Reading the interface of a minibinder for a universal stress protein

The starting design is a 72-residue minibinder that lays its fifth strand alongside a strand of its target, a universal stress protein family protein from Actinomycetes. The following loop and the binder's helix cover the neighboring surface. All structures and outcomes here come from computer prediction, not from experiment.

Target sequence: MTVCVGYVRTGEGRAALGFAIRECTVRSDQLLVVVTEEVAATAEFAADLALAEASLRQRGVEVRTVGSDNNAASELIDLSYEDTTDLLVIGLRRRSPAGKLVMGSTSQQVLLAAGCPVTAVKAPVQPART

Starting design: GINIYLKEQKGLVFYLEIRAKGLIYKGTINYKDQWVGVEAPDGNYTVYNFIRDLSLDEIIEIIKEFVRRYQR

Predicted complex (target, then binder):
């Protein structure tokens, strides 16, 4: 079984990757990182991918990447209909102080159309001081 | 145990409170738009579409699985 994560160069994108890594360690699922060709060429992605591989090596979990010349939402949605896909993981930007989630067009497309469960992960929030 | 309580109904949308291992999760069953979702206390959110052909028992099992995933 496979956990698919949409990677973007943002706090929520990195948080989504971290969530997906934890899901793979617990379930022994393989990790598939969906990334655009532009982002795949960045040093930030290479570093995050290396950390994912290191985190999962002792579990025997394979980390693969899929570069897309299409937008990541289309690739994620297609993957969500494969029998081997257990979960999609995407990042979600926070917009409202009331805690309501802001969905970009990519996140909204995935949440509305995916054929498997989708976890939307917020960027880390600093704890409120009491 | 996972205990699920109906908090509010607005038309075809059902808002649930889910209590498990001392934590409170927010659930939504949206029959209008045909999805089920669970929000964890940290704000992470999991959704599954296409509940039209699922029984309530099947939807409740999806909710419980989402909660178990958060608790691992």
């Amino acid at each position: 079984m496979t956990v698919c994560v949409g990677y973007v160069r943002t706090g929520e994108g990195r948080a989504a990757l971290g969530f997906a890594i934890r899901e793979c360690t617990v379930r022994s699922d393989q990790l598939l990182v969906v990334v655009t060709e532009e982002v795949a060429a960045t040093a930030e992605f290479a570093a995050d991918l290396a950390l994912a591989e290191a985190s999962l090596r002792q579990r025997g979990v394979e980390v693969r990447t899929v570069g897309s010349d299409n937008n990541a939402a289309s690739e994620l949605i297609d993957l969500s209909y494969e029998d081997t896909t257990d979960l999609l993981v995407i990042g979600l930007r926070r917009r409202s102080p009331a805690g309501k989630l802001v969905m970009g067009s990519t996140s909204q497309q995935v949440l509305l159309a995916a054929g498997c469960p989708v976890t939307a992960v917020k960027a880390p929030v600093q704890p409120a001081r009491t | 145990g996972i205990n699920i309580y109906l908090k509010e109904q607005k038309g075809l949308v059902f808002y649930l409170e889910i209590r498990a291992k001392g934590l409170i999760y927010k659930g939504t069953i949206n029959y209008k738009d045909q999805w089920v979702g669970v929000e964890a206390p940290d704000g992470n959110y999991t959704v599954y579409n296409f509940i039209r052909d699922l029984s309530l028992d099947e939807i409740i099992e999806i909710i419980k699985e989402f909660v178990r995933r958060y608790q691992r």

Binder Tyr45 and Val47 pair through backbone hydrogen bonds with target Ala120 and Val118, while the binder's helix faces target Phe19, Glu23, Val26 and Arg27. Each mutant is compared with the reference, the best design so far, which at first is the starting design.

The first swap, D42Y, replaces a binder loop aspartate that has no steady contact with the target. The call is that predicted binding is down. The mutant cannot be placed reliably on the target, so contacts offer no explanation.

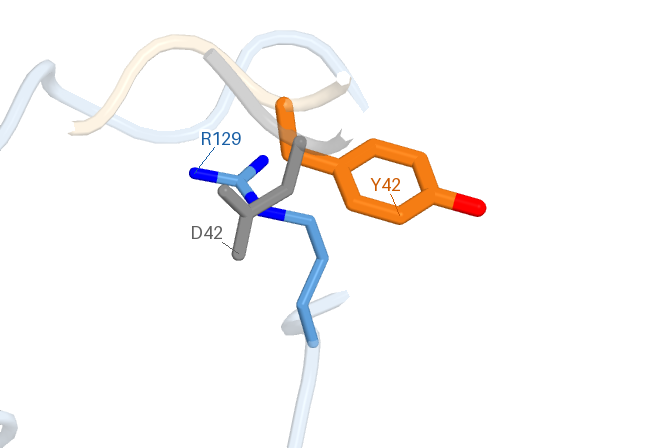
D42Y is shown with target Arg129, with the old side chain in gray, the new one in orange and the target in blue. Dashes in these pictures mark polar contacts in a single prediction; the text goes by what most predictions agree on, which may be fewer bonds.

N49Q lengthens binder Asn49, a loop residue that hydrogen bonds to the backbone of target Leu111 and Ala114 and touches Leu112. Once the swap is made, the modelled interaction is undermined. No dependable pose emerges, but the extra methylene may carry the amide past its backbone partners.

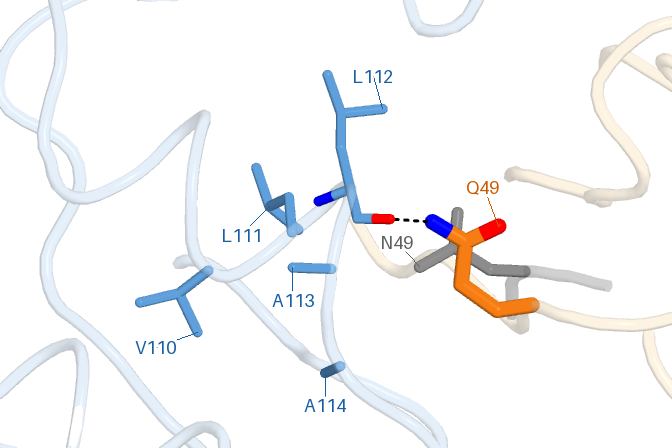
N49Q is shown with target residues Val110 through Ala114.

N44W changes binder Asn44, which sits on the pairing strand, rests against target Val121 and hydrogen bonds to the backbone of Lys122. The prediction for this swap is strongly unfavorable. The binder's placement becomes uncertain, perhaps because the bulky indole cannot reproduce the small amide's fit.

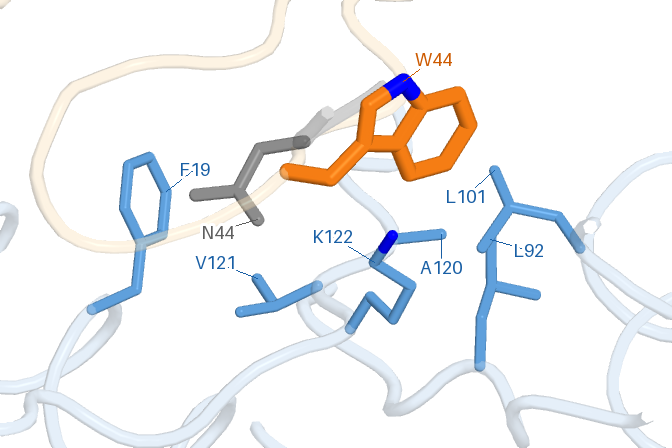
N44W is shown with target residues including Ala120, Val121 and Lys122.

D42L puts leucine in place of binder Asp42, the loop residue without a steady partner. On assessment, the mutant is predicted to underperform the reference by a wide margin. Again no pose is trustworthy. Since both tyrosine and leucine lose, aspartate may help shape the turn leading into the pairing strand.

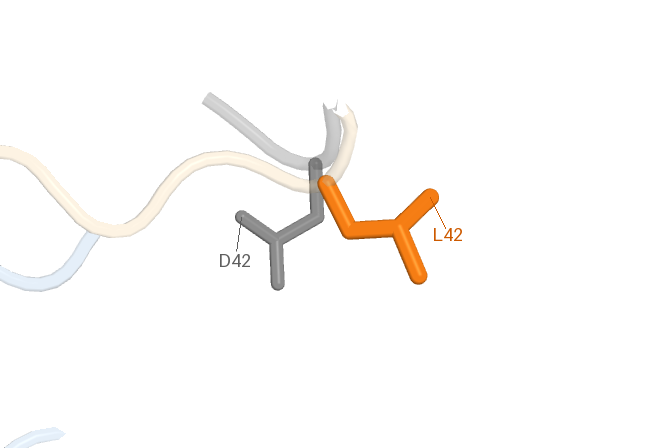
D42L is laid onto the earlier design's pose, with no target residue close enough to draw.

V47Q alters binder Val47, which pairs with target Val118 and leans its side chain on Leu111. Set against the reference, this mutant is a stronger predicted binder. Gln47 keeps the backbone pairing but gives up the Leu111 packing, so these contacts do not explain the gain. V47Q is carried forward.

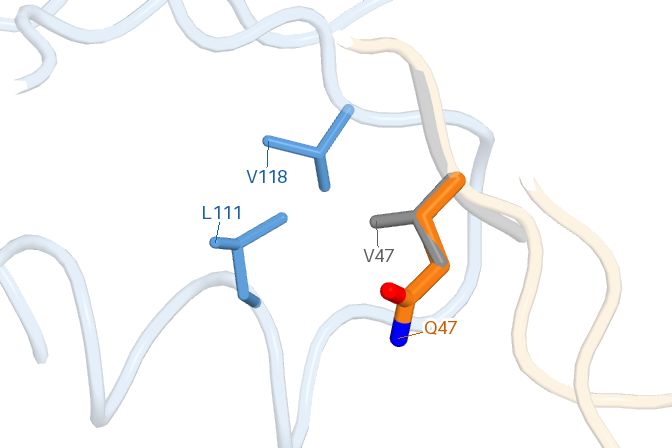
V47Q is shown with target Leu111 and Val118.

Q47M replaces that binder glutamine, whose steady contact is the backbone pairing with target Val118. Here the computed call is that binding is down. Methionine keeps the pairing and restores packing against target Leu111, which suggests that hydrophobic contact is not what this position most needs.

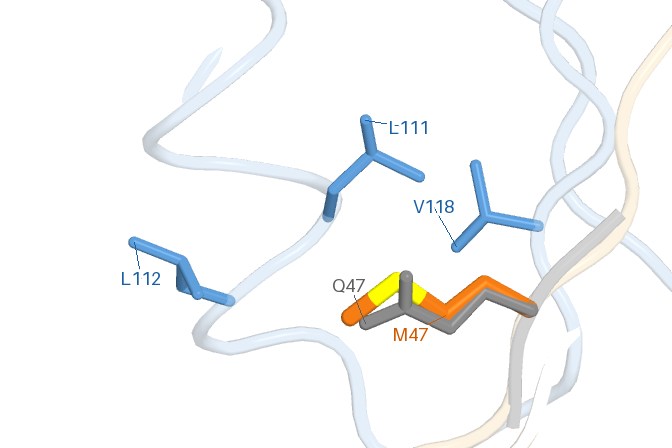
Q47M is shown with target Leu111, Leu112 and Val118.

T46E puts a charge in the middle of the pairing strand, where binder Thr46 touches and hydrogen bonds to target Thr119. With this swap, the predicted interaction is badly undermined. Glu46 retains both contacts, but binder Phe50, Glu65 and Phe66 lose target Gly115, Arg27 and Pro117, respectively. Accommodating the longer, charged side chain may loosen the loop and helix.

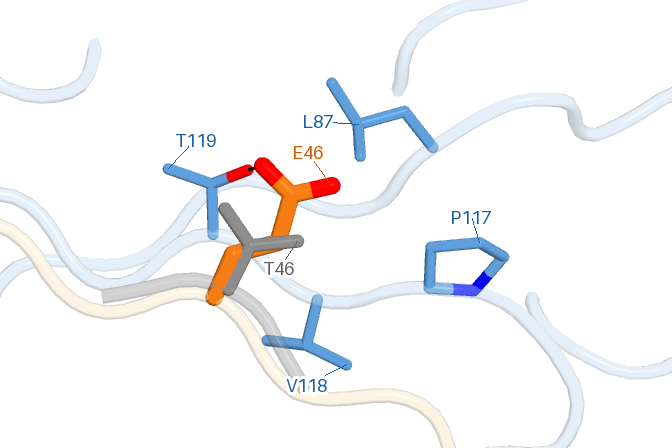
T46E is shown with target Leu87, Pro117, Val118 and Thr119.

T46I keeps the branched shape of binder Thr46 but removes the hydroxyl facing target Thr119. The modelled effect is strongly unfavorable, and the binder finds no reliable placement. Taken with the glutamate result, this suggests that the site needs a side chain that is both small and polar.

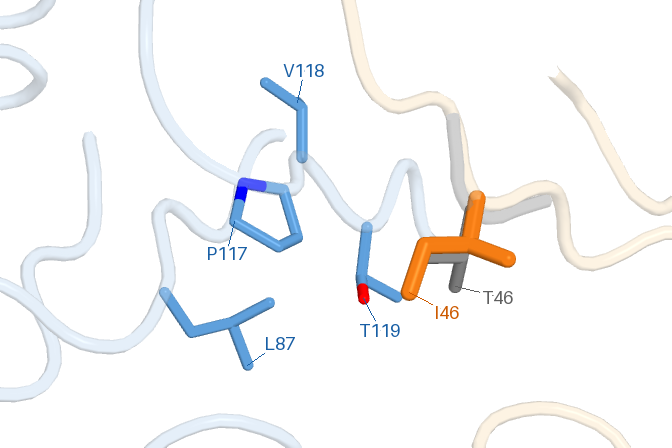
T46I is shown with target Leu87, Pro117, Val118 and Thr119.

Y70F removes the hydroxyl from Tyr70 on the binder's helix, which touches target Phe19 in the starting design but has no steady partner in the reference. The mutant is predicted to perform like the reference. Phe70 meets target Phe19, and binder Thr46 gains a hydrogen bond to the backbone of target Val118, yet the added contacts bring no evident benefit. Tyr70 stays.

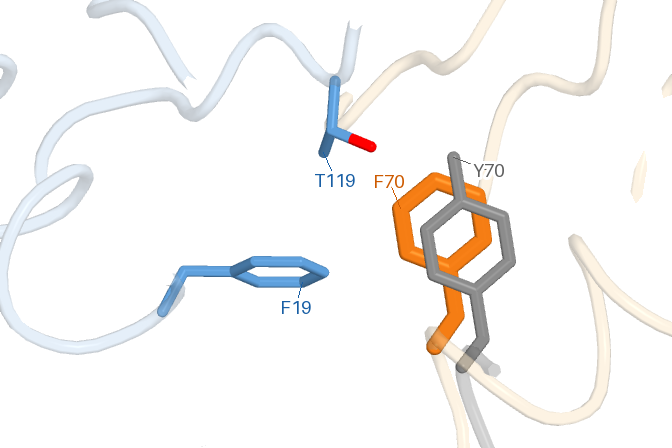
Y70F is shown with target Phe19 and Thr119.

F50R exchanges binder Phe50, a loop residue lying against target Tyr81 and Gly115, for arginine. Compared with the reference, this mutant is expected to bind more strongly. Arg50 still touches Gly115 and now hydrogen bonds to its backbone, although the salt bridge from binder Glu65 to target Arg27 is lost. A hydrogen bond donor probably suits this target loop better than an aromatic ring does. F50R joins the reference.

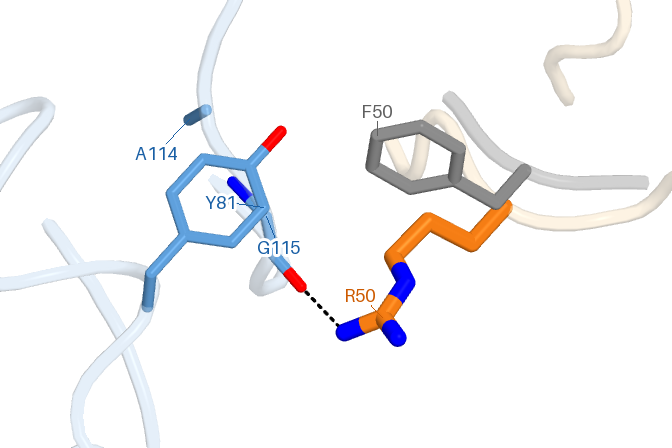
F50R is shown with target Tyr81, Ala114 and Gly115.

R69M changes Arg69 on the binder's helix, whose positive charge sits close to that of target Arg27. The call is that predicted binding is sharply up. Met69 nestles against target Phe19, Glu23 and Leu87. The swap likely helps in two ways, relieving charge repulsion and filling a largely hydrophobic patch with a flexible side chain. R69M is kept.

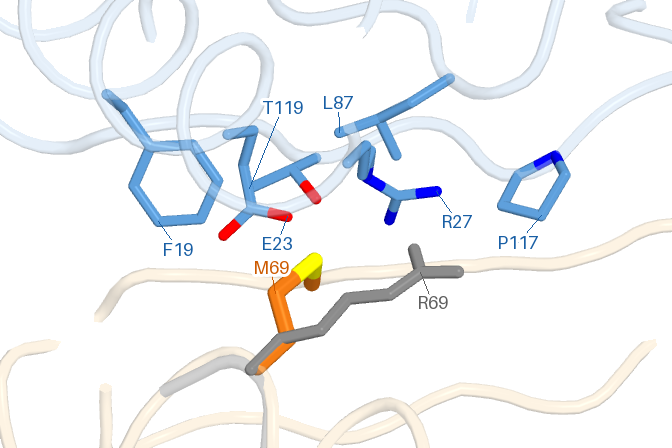
R69M is shown with target residues including Phe19, Glu23, Arg27 and Leu87.

E39A trims Glu39 on the binder's fourth strand, which makes no lasting target contact. Once it is made, the modelled interaction is preserved. Alanine makes no steady contact either, consistent with a position that contributes little to the interface. The reference keeps Glu39.

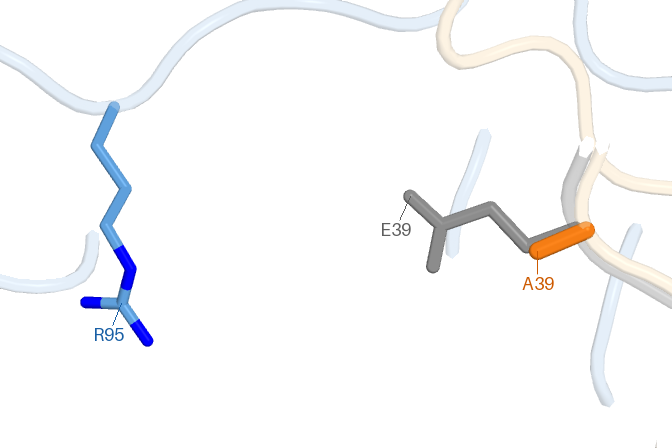
E39A is shown with target Arg95.

N49Y places a ring where binder Asn49 hydrogen bonds to the backbone of target Leu111 and Ala114. The prediction is strongly unfavorable. Tyr49 loses those bonds and touches target Pro117 instead, and the binder shifts. Binder Asn44 leaves target Val121, binder Tyr45 moves from target Leu111 to Phe19, and binder Glu39 gains a salt bridge with target Lys122. As glutamine also loses here, asparagine's short amide probably anchors the loop.

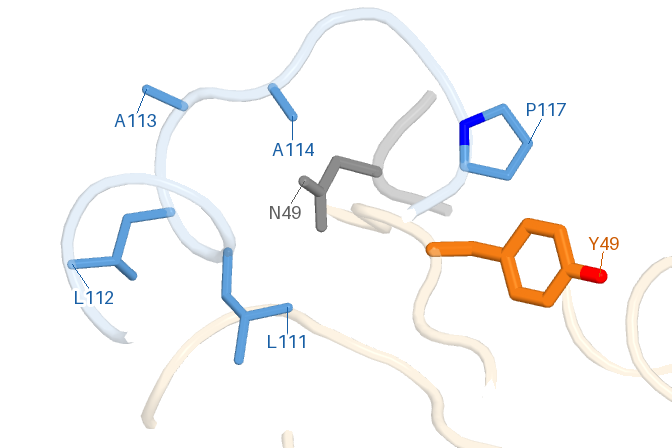
N49Y is shown with target Leu111 through Ala114, and Pro117.

Q47V restores the binder's original valine. In the current reference, Gln47 hydrogen bonds to the backbone of target Leu111 as well as pairing with Val118. The mutant is computed to underperform the reference. Valine keeps the pairing but trades the Leu111 bond for packing, a plausible cause of the drop. Elsewhere, binder Arg50 switches its hydrogen bond from target Gly115 to Tyr81, binder Met69 loses target Leu87, and binder Asn49 gains a bond to the backbone of target Leu112.

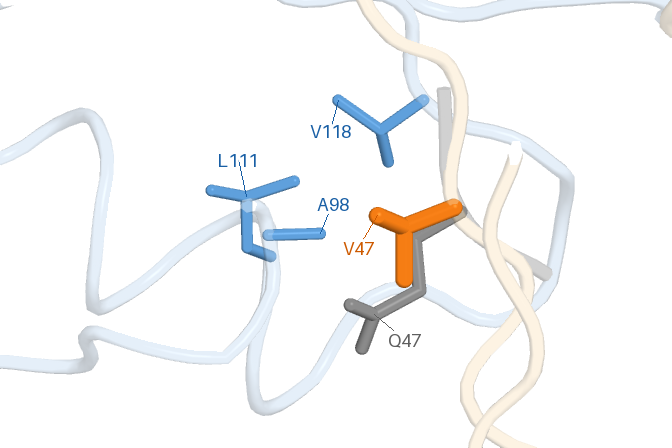
Q47V is shown with target Ala98, Leu111 and Val118.

Q47L offers leucine in place of the same binder glutamine and its bond to target Leu111. Set against the reference, this mutant is a weaker predicted binder. Leucine keeps the strand pairing and rests on Leu111, while binder Arg50 loses its bond to target Gly115 and binder Met69 loses target Leu87. Valine, methionine and leucine all touch Leu111 and all trail glutamine, suggesting a preference for a polar group that can reach the backbone.

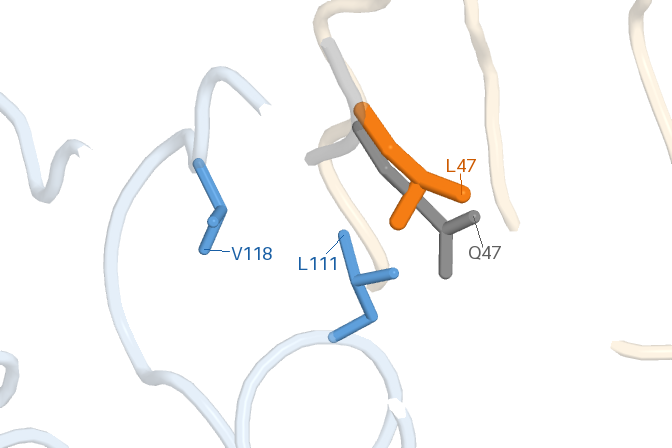
Q47L is shown with target Leu111 and Val118.

M69Y puts tyrosine where binder Met69 lies among target Phe19, Glu23 and Leu87. The computed call is that binding is down. Tyr69 gives up those contacts and lies against target Arg27, probably because a rigid ring cannot settle into the space that methionine occupies.

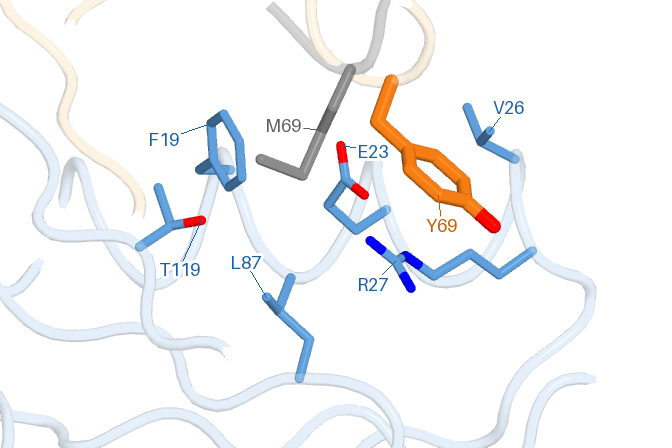
M69Y is shown with target residues including Phe19, Glu23, Arg27 and Leu87.

Y45F removes the hydroxyl from binder Tyr45, a strand residue that pairs with target Ala120 and touches Leu111. With this swap, the predicted interaction is preserved. Phe45 keeps the pairing but leaves Leu111, which binder Gln47 now rests against, and binder Met69 loses target Leu87. The hydroxyl appears dispensable, but without a gain Tyr45 stays.

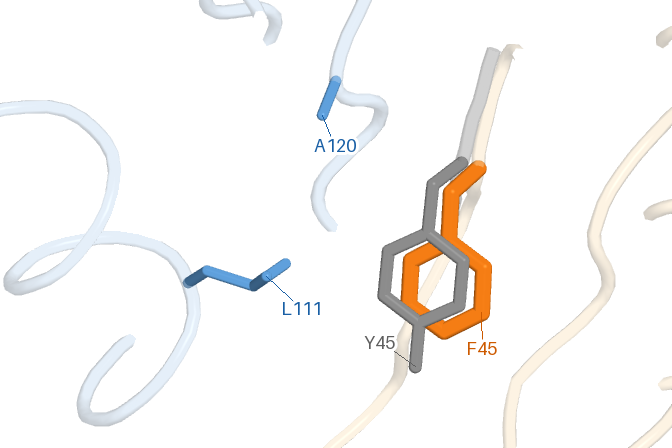
Y45F is shown with target Leu111 and Ala120.

The best design overall carries V47Q, F50R and R69M. It is predicted to bind far better than the starting design, and its interface is modelled with confidence.

Final design: GINIYLKEQKGLVFYLEIRAKGLIYKGTINYKDQWVGVEAPDGNYTQYNRIRDLSLDEIIEIIKEFVRMYQR

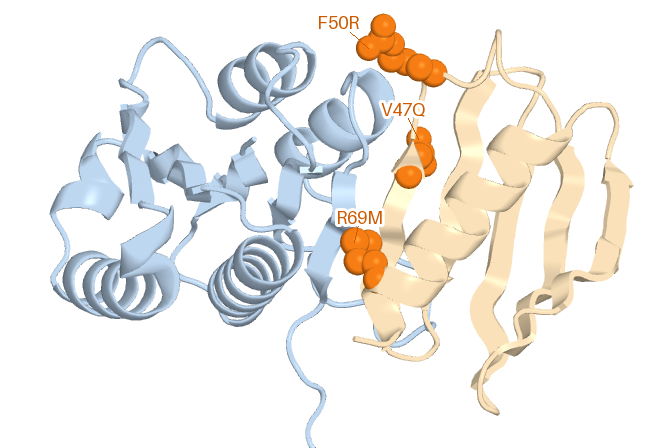
The whole final complex is shown with the target in pale blue, the binder in pale orange and the side chains that differ from the start as orange spheres.

For this target, the predictions favor a binder strand that pairs with target Val118 and Ala120, supported by polar side chains that reach the target's backbone. On the binder, these are asparagine at 44 and 49, glutamine at 47 and arginine at 50, with a small threonine at 46 facing target Thr119. On the binder's helix, they favor a flexible, uncharged methionine at 69 against target Phe19, Glu23 and Leu87. Binder Phe66 against target Pro117 and binder Arg72 salt-bridged to target Glu23 complete the interface, though neither is varied here.

Binder positions 45 and 70 accept either tyrosine or phenylalanine, and 39 tolerates alanine. The predictions argue against larger side chains at 44, 46 and 49, hydrophobic ones at 47, and a positive charge or a ring at 69. They also disfavor bulky hydrophobic replacements for binder Asp42, even though it has no steady contact with the target.